Client: My target is a nucleotidyltransferase family protein from Gammaproteobacteria, possibly a single domain of it.

Its sequence is: MLLNNNDKQTILDILDNDIKNNVELWAFGSRVNNRAHSGSDLDLVIKTKDDKPLDFKEFVDFKESLRESNIPFLVDVMDWNRIPESFKDNIKQQYEVLK

My starting binder is this 126-residue nanobody: QVQLQESGGGLVQAGGSLRLSCAASERTFDLFTIGWFRQGPGKEREFAAAINVRNGNTYYADSVKGRFTISRDNDKNTVYLQMNSLKPDDTAVYYCAASDTGLPEFFSSPEMYYYWGQGTQVTVSS

Computed backbone of the complex, before any changes:
């Protein structure tokens, strides 16, 4: 996966600060399937362990904190419990667990 | 929740123009992809246009290319759909919708749009 350790740690620190629910964080898309370059978007999905959607304010705050960070590319974040099943099937074909 | 408010619909003669607006209540508007979908009488809901608000990339259905232009005004948290050269077949309820993702392979899939407005009627008379 094309993601340096400093950017990964920044993402994990923001996640811990902004999201109170117990979650997994998965990466997918071009940075996971060898089609990325250094400027490619990073595609993330948050999976709550209780299978309930994230609190909307926490989710938006997390997106905003990532935008305000020093990460030099766009980070696209989705809530696993708000995407259709067919898209979940696509993600499951190739992903990496960040947390 | 993201709240979306459409406006600008109405009655127009064929060949005319309308500008639809989609105003978002959320200050993080530029974190979303905004799409326009339409549903004509007796037809299924279909994709018209989308804009990834973060990067400005736009996408159009073949049926509207060259006639419709989607744009954004980030200062006003608003996306516009300029509709020119309108035809009777463009008669529909137009919905704006927001998606959490900018993935280009899914911009035309209504199931990827999580937040929906109530719709605005556009009627194009001959």
């Amino acid at each position: 996966m094309l993601l340096n350790n400093n950017d990964k740690q920044t993402i994990l620190d923001i996640l811990d600060n902004d999201i109170k629910n117990n979650v997994e964080l998965w990466a997918f898309g071009s940075r996971v399937n060898n089609r990325a370059h250094s400027g490619s978007d990073l595609d993330l999905v948050i999976k709550t362990k209780d299978d309930k959607p994230l609190d909307f304010k926490e989710f938006v705050d997390f997106k905003e904190s990532l935008r305000e960070s020093n990460i030099p590319f766009l980070v696209d974040v989705m809530d696993w419990n708000r995407i259709p099943e067919s898209f979940k099937d696509n993600i499951k074909q190739q992903y990496e667990v960040l947390k | 929740q993201v709240q979306l408010q459409e406006s600008g619909g109405g009655l127009v003669q064929a060949g005319g123009s309308l500008r639809l607006s989609c105003a978002a209540s959320e200050r993080t508007f530029d974190l979303f992809t905004i799409g326009w979908f339409r549903q004509g009488p007796g037809k299924e809901r279909e994709f018209a246009a989308a804009i990834n608000v973060r990067n400005g990339n736009t996408y159009y259905a073949d049926s509207v290319k060259g006639r419709f232009t989607i744009s954004r005004d980030n200062d006003k948290n608003t996306v516009y759909l300029q509709m020119n050269s309108l035809k009777p077949d463009d008669t529909a309820v137009y919905y704006c919708a927001a998606s959490d993702t900018g993935l280009p392979e899914f911009f035309s899939s209504p199931e990827m749009y999580y937040y929906w407005g109530q719709g605005t009627q556009v009627t194009v008379s001959s």

Where does it sit on the target?

Consultant: Its CDR1 loop lies along a target helix bearing Phe56, Phe59, Val60, Lys63, Glu64 and Arg67. CDR2 and CDR3 meet a strand around target Asp76, and CDR3 continues over target Arg82, Pro84 and Phe87. Numbering is sequential along each chain, with no antibody scheme, and all mutations are in the binder. Every structure and outcome here is computed, not measured.

Client: Estimate whether L31Y improves, impairs or maintains binding.

Consultant: It is predicted to impair it. Binder Leu31, in CDR1, rests against target Lys63, Glu64 and Arg67, whose side chains offer greasy stems beneath their charged tips. The mutant has no reliably modelled pose, so its contacts cannot explain the loss. The starting design remains the current lead.

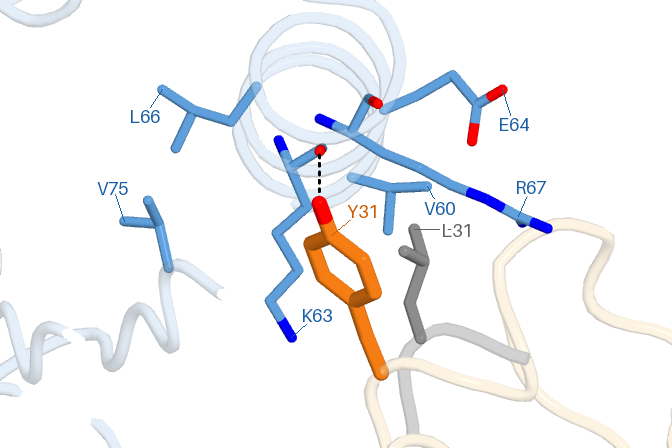
L31Y, with the old side chain gray, the new one orange and target residues, including Lys63, Glu64 and Arg67, blue. The close-ups each come from a single predicted structure, whose polar contacts are dashed; some don't hold up in repeat predictions, and the text doesn't count them.

Client: If the current lead acquires D100E/F106Y, which way would binding move?

Consultant: Upward, by prediction. In CDR3, Glu100 keeps the aspartate's contact with target Phe59, and adds a salt bridge to target Arg82 and a hydrogen bond to the backbone of target Asp79. Tyr106 stays against target Phe87 while its new hydroxyl allows a hydrogen bond to target Asn90. Either mutation could be responsible, and both are carried forward.

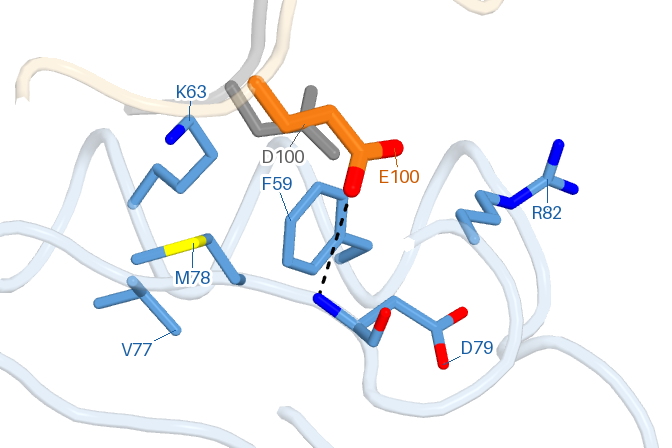
D100E beside target Phe59, Asp79 and Arg82.

Client: Determine whether binding rises after L31I.

Consultant: No, predicted binding falls sharply. Binder Leu31 now touches target Val60, Lys63 and Glu64, and its backbone hydrogen-bonds to that lysine. The isoleucine mutant cannot be placed with confidence. Since both residues are hydrophobic, I suspect that branching nearer the backbone fits poorly here. Leucine stays.

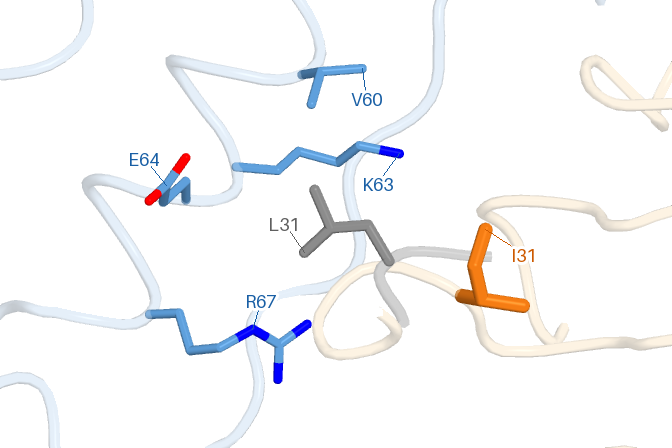
L31I beside target Val60, Lys63, Glu64 and Arg67.

Client: Does V53G make the binder stick better to the target?

Consultant: Yes, it improves predicted binding, though the contacts do not say why. Neither valine nor glycine at this CDR2 position steadily touches the target. Elsewhere, binder Glu26 gains target Phe56, while the losses include binder Arg27's salt bridge to target Glu64. Glycine may let the loop settle differently. The mutant becomes the current lead.

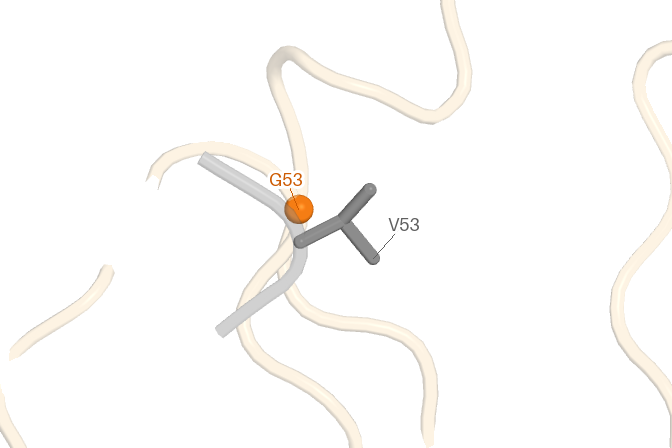
V53G, with no target residue near enough to draw.

Client: Categorise T101Y: affinity-enhancing, affinity-reducing or affinity-neutral.

Consultant: Strongly affinity-reducing, as modelled. Thr101 in CDR3 hydrogen-bonds to target Asp76 and leans on target Met78. Tyrosine keeps the methionine contact but loses the bond, probably because its hydroxyl sits much farther from the backbone. Threonine is retained.

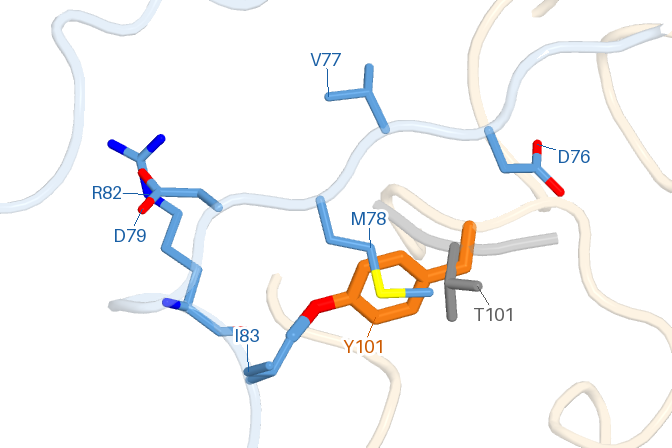
T101Y near target Asp76, Met78 and Arg82.

Client: Is the T101L mutant a stronger binder?

Consultant: No, it is predicted to be weaker and is set aside. Leucine touches target Met78 and Phe87 but has no hydroxyl for target Asp76, and contacts elsewhere slip, including binder Glu111's with target Pro84. Both replacements suggest that this position favors a small hydrogen-bond donor over extra hydrophobic surface.

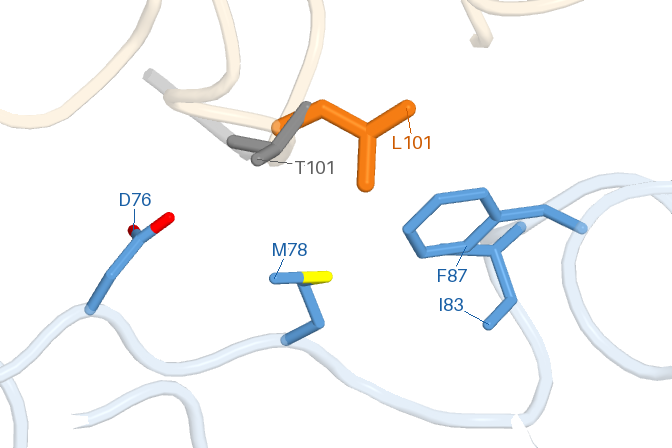
T101L near target Asp76, Met78 and Phe87.

Client: Would you expect Y114R to improve, impair or maintain binding?

Consultant: I expect it to impair binding. Tyr114 in CDR3 lies against target Arg82. Arginine keeps that contact but brings two positive charges together, and the repulsion plausibly outweighs a restored salt bridge between binder Arg27 and target Glu64. Tyrosine stays.

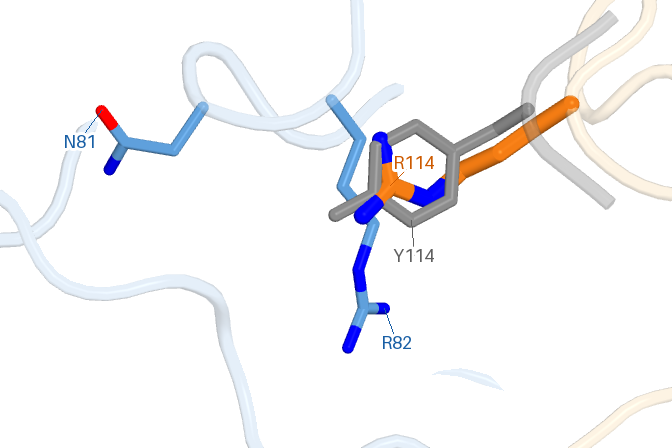
Y114R beside target Asn81 and Arg82.

Client: Suppose the current lead acquires D30H. Where does binding go?

Consultant: Probably nowhere; the prediction is about level. Asp30 in CDR1 holds target Arg67 through a salt bridge and a backbone hydrogen bond. Histidine instead rests on that arginine and hydrogen-bonds to target Glu64, which may be an even trade. The mutation is not adopted.

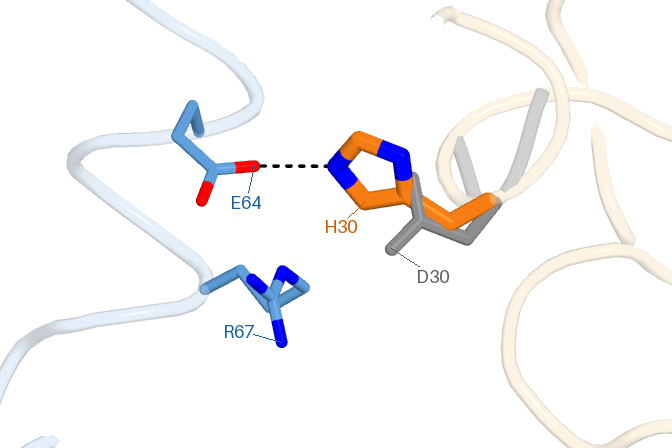
D30H beside target Glu64 and Arg67.

Client: Does binding rise after R27T?

Consultant: No, predicted binding stays flat. Arg27 in CDR1 has no stable partner in the current lead, so there seems little to lose. Threonine picks up target Phe56 as binder Glu26 lets go of it, apparently exchanging one contact for another. The current lead is unchanged.

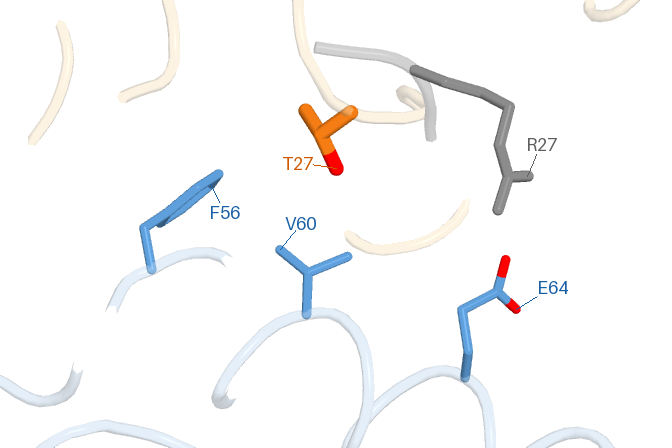
R27T near target Phe56, Val60 and Glu64.

Client: In your view, does Y115H make the binder stick better?

Consultant: No, it makes modelled binding worse. Tyr115 in CDR3 links two parts of the site, touching target Phe56 and hydrogen-bonding to target Arg82. Histidine keeps only the first contact, perhaps because it is too short to do both. Binder Glu26 also leaves target Phe56, but that happens in neutral mutants too. Tyrosine is kept.

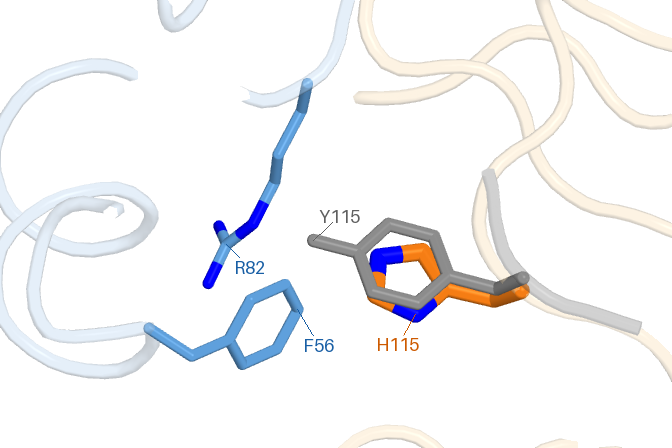
Y115H beside target Phe56 and Arg82.

Client: How would you categorise the effect of L103Y/Y114D on affinity?

Consultant: As strongly reducing in the prediction, so neither is kept. These CDR3 positions normally meet target Phe87 and Arg82, respectively. Aspartate might seem a natural partner for arginine, but the mutant has no dependable pose to show such a pairing, and I cannot divide the blame between the mutations.

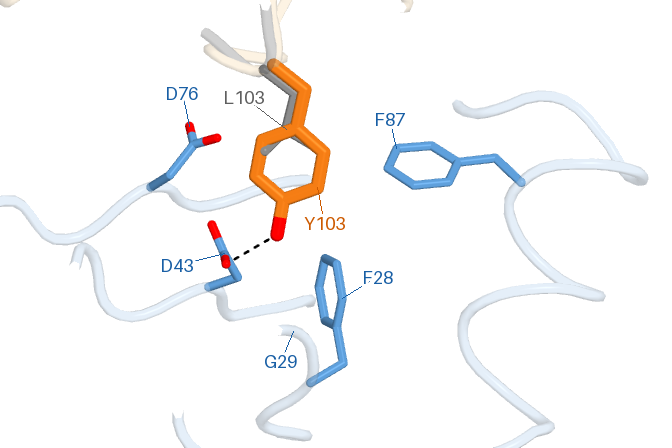
L103Y near target Phe28, Asp43, Asp76 and Phe87.

Client: Is the E100W mutant a stronger binder?

Consultant: No, it is computed to be weaker. Tryptophan preserves the contact with target Phe59 and the backbone hydrogen bond to target Lys63, which the current lead also makes. It gives up the salt bridge to target Arg82 and the bond to target Asp79's backbone. A large ring seems a poor substitute for a carboxylate here, and Glu100 stays.

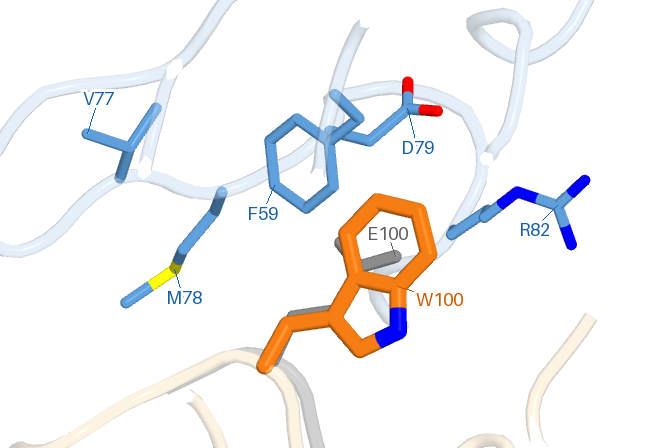
E100W beside target Phe59, Asp79 and Arg82.

Client: Estimate what Y114F does to binding.

Consultant: It likely impairs it, according to the prediction. Phenylalanine still lies against target Arg82, but binder Glu100 loses its salbridge partner in that same arginine, and binder Arg27 comes close to the like-charged target Arg67. The tyrosine hydroxyl may help organise this region indirectly. The mutation is dropped.

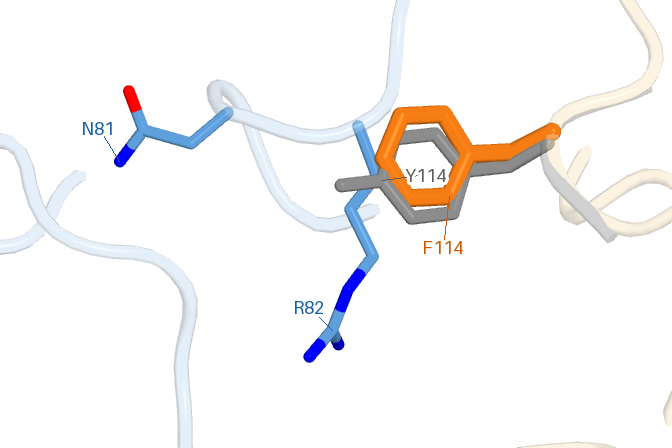
Y114F beside target Asn81 and Arg82.

Client: With T28I/L31D in the current lead, which direction would binding move?

Consultant: Downward, as modelled. In CDR1, position 28 shifts from target Val60 to target Phe56. Binder Asp31 keeps target Lys63 and forms a salt bridge to target Arg67, but loses leucine's contact with target Glu64. The new charge pair may not repay the lost hydrophobic packing, although the two mutations are not separated here. The pair is set aside.

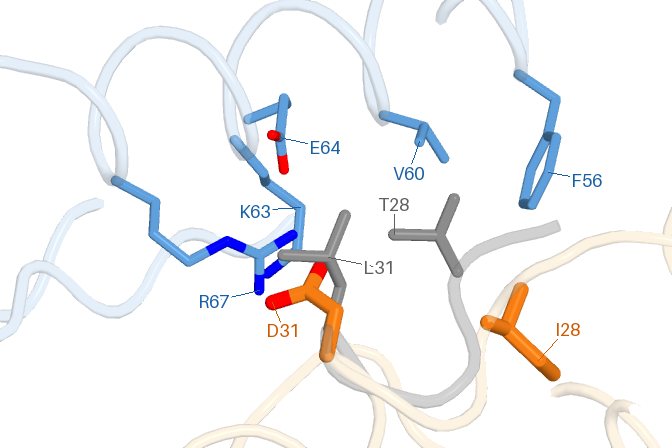
T28I/L31D near target Phe56, Val60, Lys63, Glu64 and Arg67.

Client: Determine whether binding rises after R54Q.

Consultant: Yes, predicted binding rises. Arg54 in CDR2 forms a salt bridge with target Asp76 and a hydrogen bond to target Val75's backbone. Glutamine surrenders both and settles against target Leu74, while binder Thr28 gains target Phe56. Stripping water from a charged group is costly, so a neutral residue may be the better bargain, though the contacts alone do not show that. This mutant becomes the current lead.

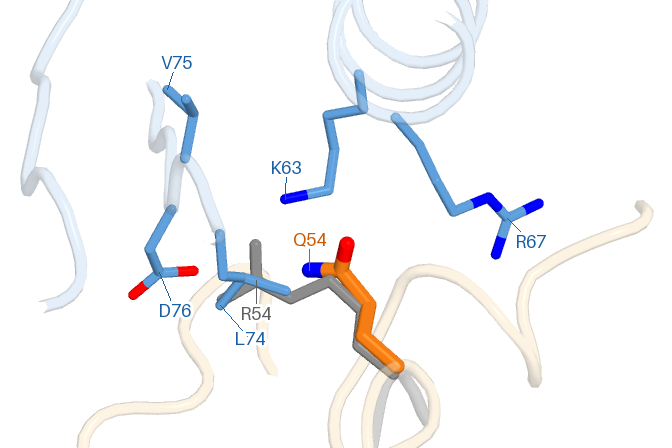
R54Q near target Leu74, Val75 and Asp76.

Client: Does T28I/F107V make the binder hold the target more tightly?

Consultant: Yes, computed binding improves, and both mutations are carried forward. Binder Ile28 meets target Phe56 as threonine does, but offers the ring a more hydrophobic surface. Position 107 in CDR3 makes no lasting target contact with either side chain. Binder Phe32 also gains target Lys63. Better packing or a subtle loop adjustment could be at work, so neither mutation gets sole credit.

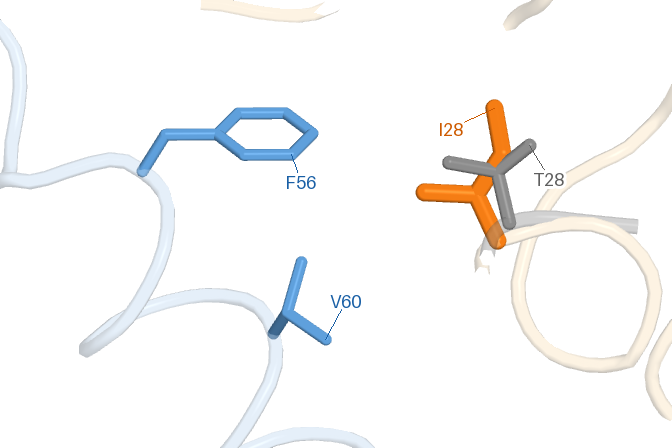
T28I beside target Phe56 and Val60.

Client: Categorise F32N/L103M: enhancing, reducing or neutral for affinity.

Consultant: Greatly reducing, by prediction. Phe32 in CDR1 nestles among target Phe56, Phe59, Val60 and Lys63, whereas asparagine only grazes the lysine. Binder Met103 keeps target Phe87 and adds target Asp43, and binder Glu100 loses its backbone bond to target Lys63. Uncovering the hydrophobic patch is a plausible cause, but methionine may contribute. Neither is adopted.

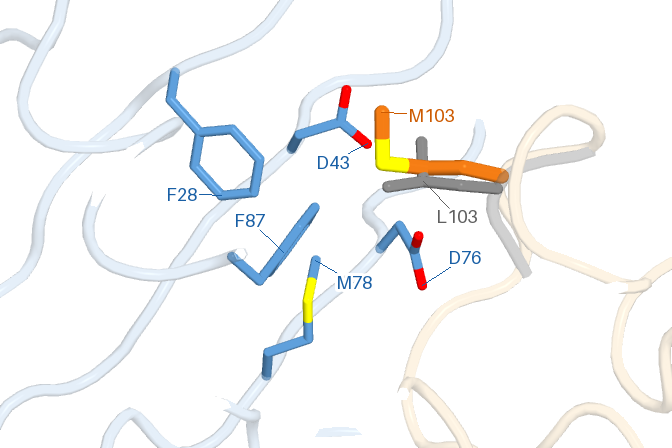
L103M near target Asp43, Met78 and Phe87.

Client: Is the L31Y/Y115F mutant a stronger binder?

Consultant: No, it is predicted to be far weaker. Binder Tyr31 keeps leucine's partners and adds target Val60 and a hydrogen bond to target Glu64, yet neighbouring binder Asp30 loses its salt bridge to target Arg67. Binder Phe115 retains target Phe56 but lacks the hydroxyl for target Arg82. Both may hurt, given the earlier L31Y and Y115H mutants. The current lead stands.

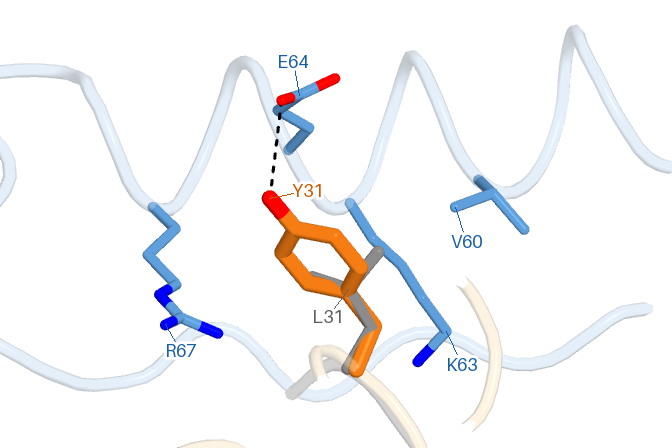
L31Y beside target Val60, Lys63, Glu64 and Arg67.

Client: Estimate whether I34M/E100D improves, impairs or maintains binding.

Consultant: It is expected to maintain it. Position 34 in CDR1 has no consistent target contact either way. Binder Asp100 no longer packs against target Arg82, but keeps the salt bridge to it and the bond to target Asp79's backbone. In this setting, the charge seems to matter more than side-chain length. The pair is not carried forward.

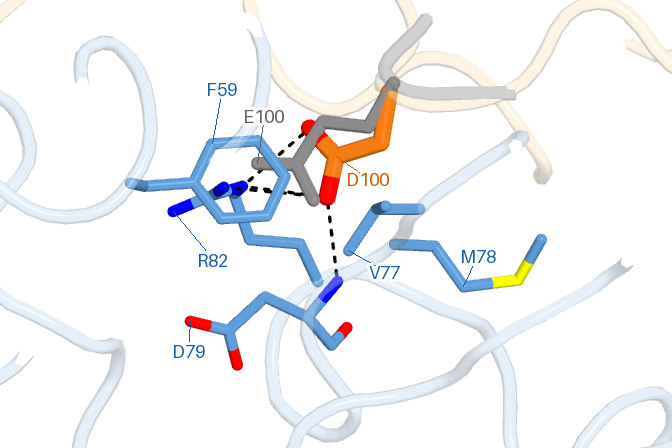
E100D beside target Phe59, Met78, Asp79 and Arg82.

Client: Which design comes out best overall?

Consultant: The one carrying T28I/V53G/R54Q/D100E/F106Y/F107V. It is predicted to bind far better than the starting nanobody, with a confidently modelled interface.

Its sequence is: QVQLQESGGGLVQAGGSLRLSCAASERIFDLFTIGWFRQGPGKEREFAAAINGQNGNTYYADSVKGRFTISRDNDKNTVYLQMNSLKPDDTAVYYCAASETGLPEYVSSPEMYYYWGQGTQVTVSS

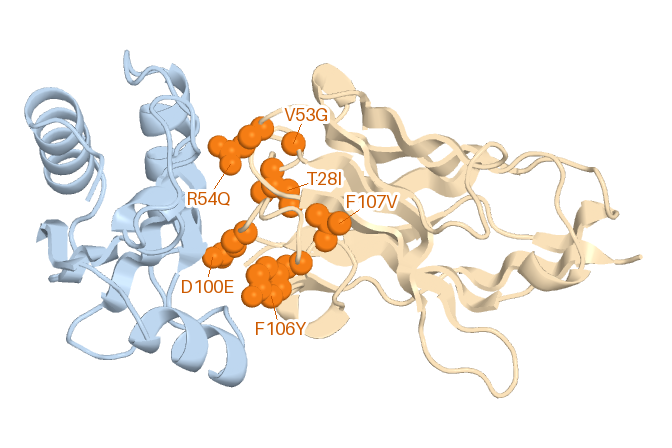
The whole final complex, with the target pale blue, the binder pale orange and side chains that differ from the start as orange spheres.

Client: What does this target want from a binder?

Consultant: Along the target helix, the predictions favor hydrophobic CDR1 residues: Ile28 against target Phe56, Phe32 over the adjoining patch, and Leu31 across the stems of the charged side chains. Every mutant replacing that leucine fares worse, whereas binder positions 27 and 30 each tolerate a change. In CDR2, they favor glycine at 53 and neutral glutamine at 54.

In CDR3, they favor surrounding target Arg82 with an acid at 100 and tyrosines at 114 and 115. Small binder residues, Thr101 and Gly102, supply hydrogen bonds to target Asp76, while binder Leu103, Tyr106 and Met112 cover target Phe87.

They argue against bulk at binder position 101, a positive charge at 114, and losing the carboxylate at 100 or the tyrosine at 114 or 115. A small polar residue at 32 also looks risky, though that evidence comes from a double mutant.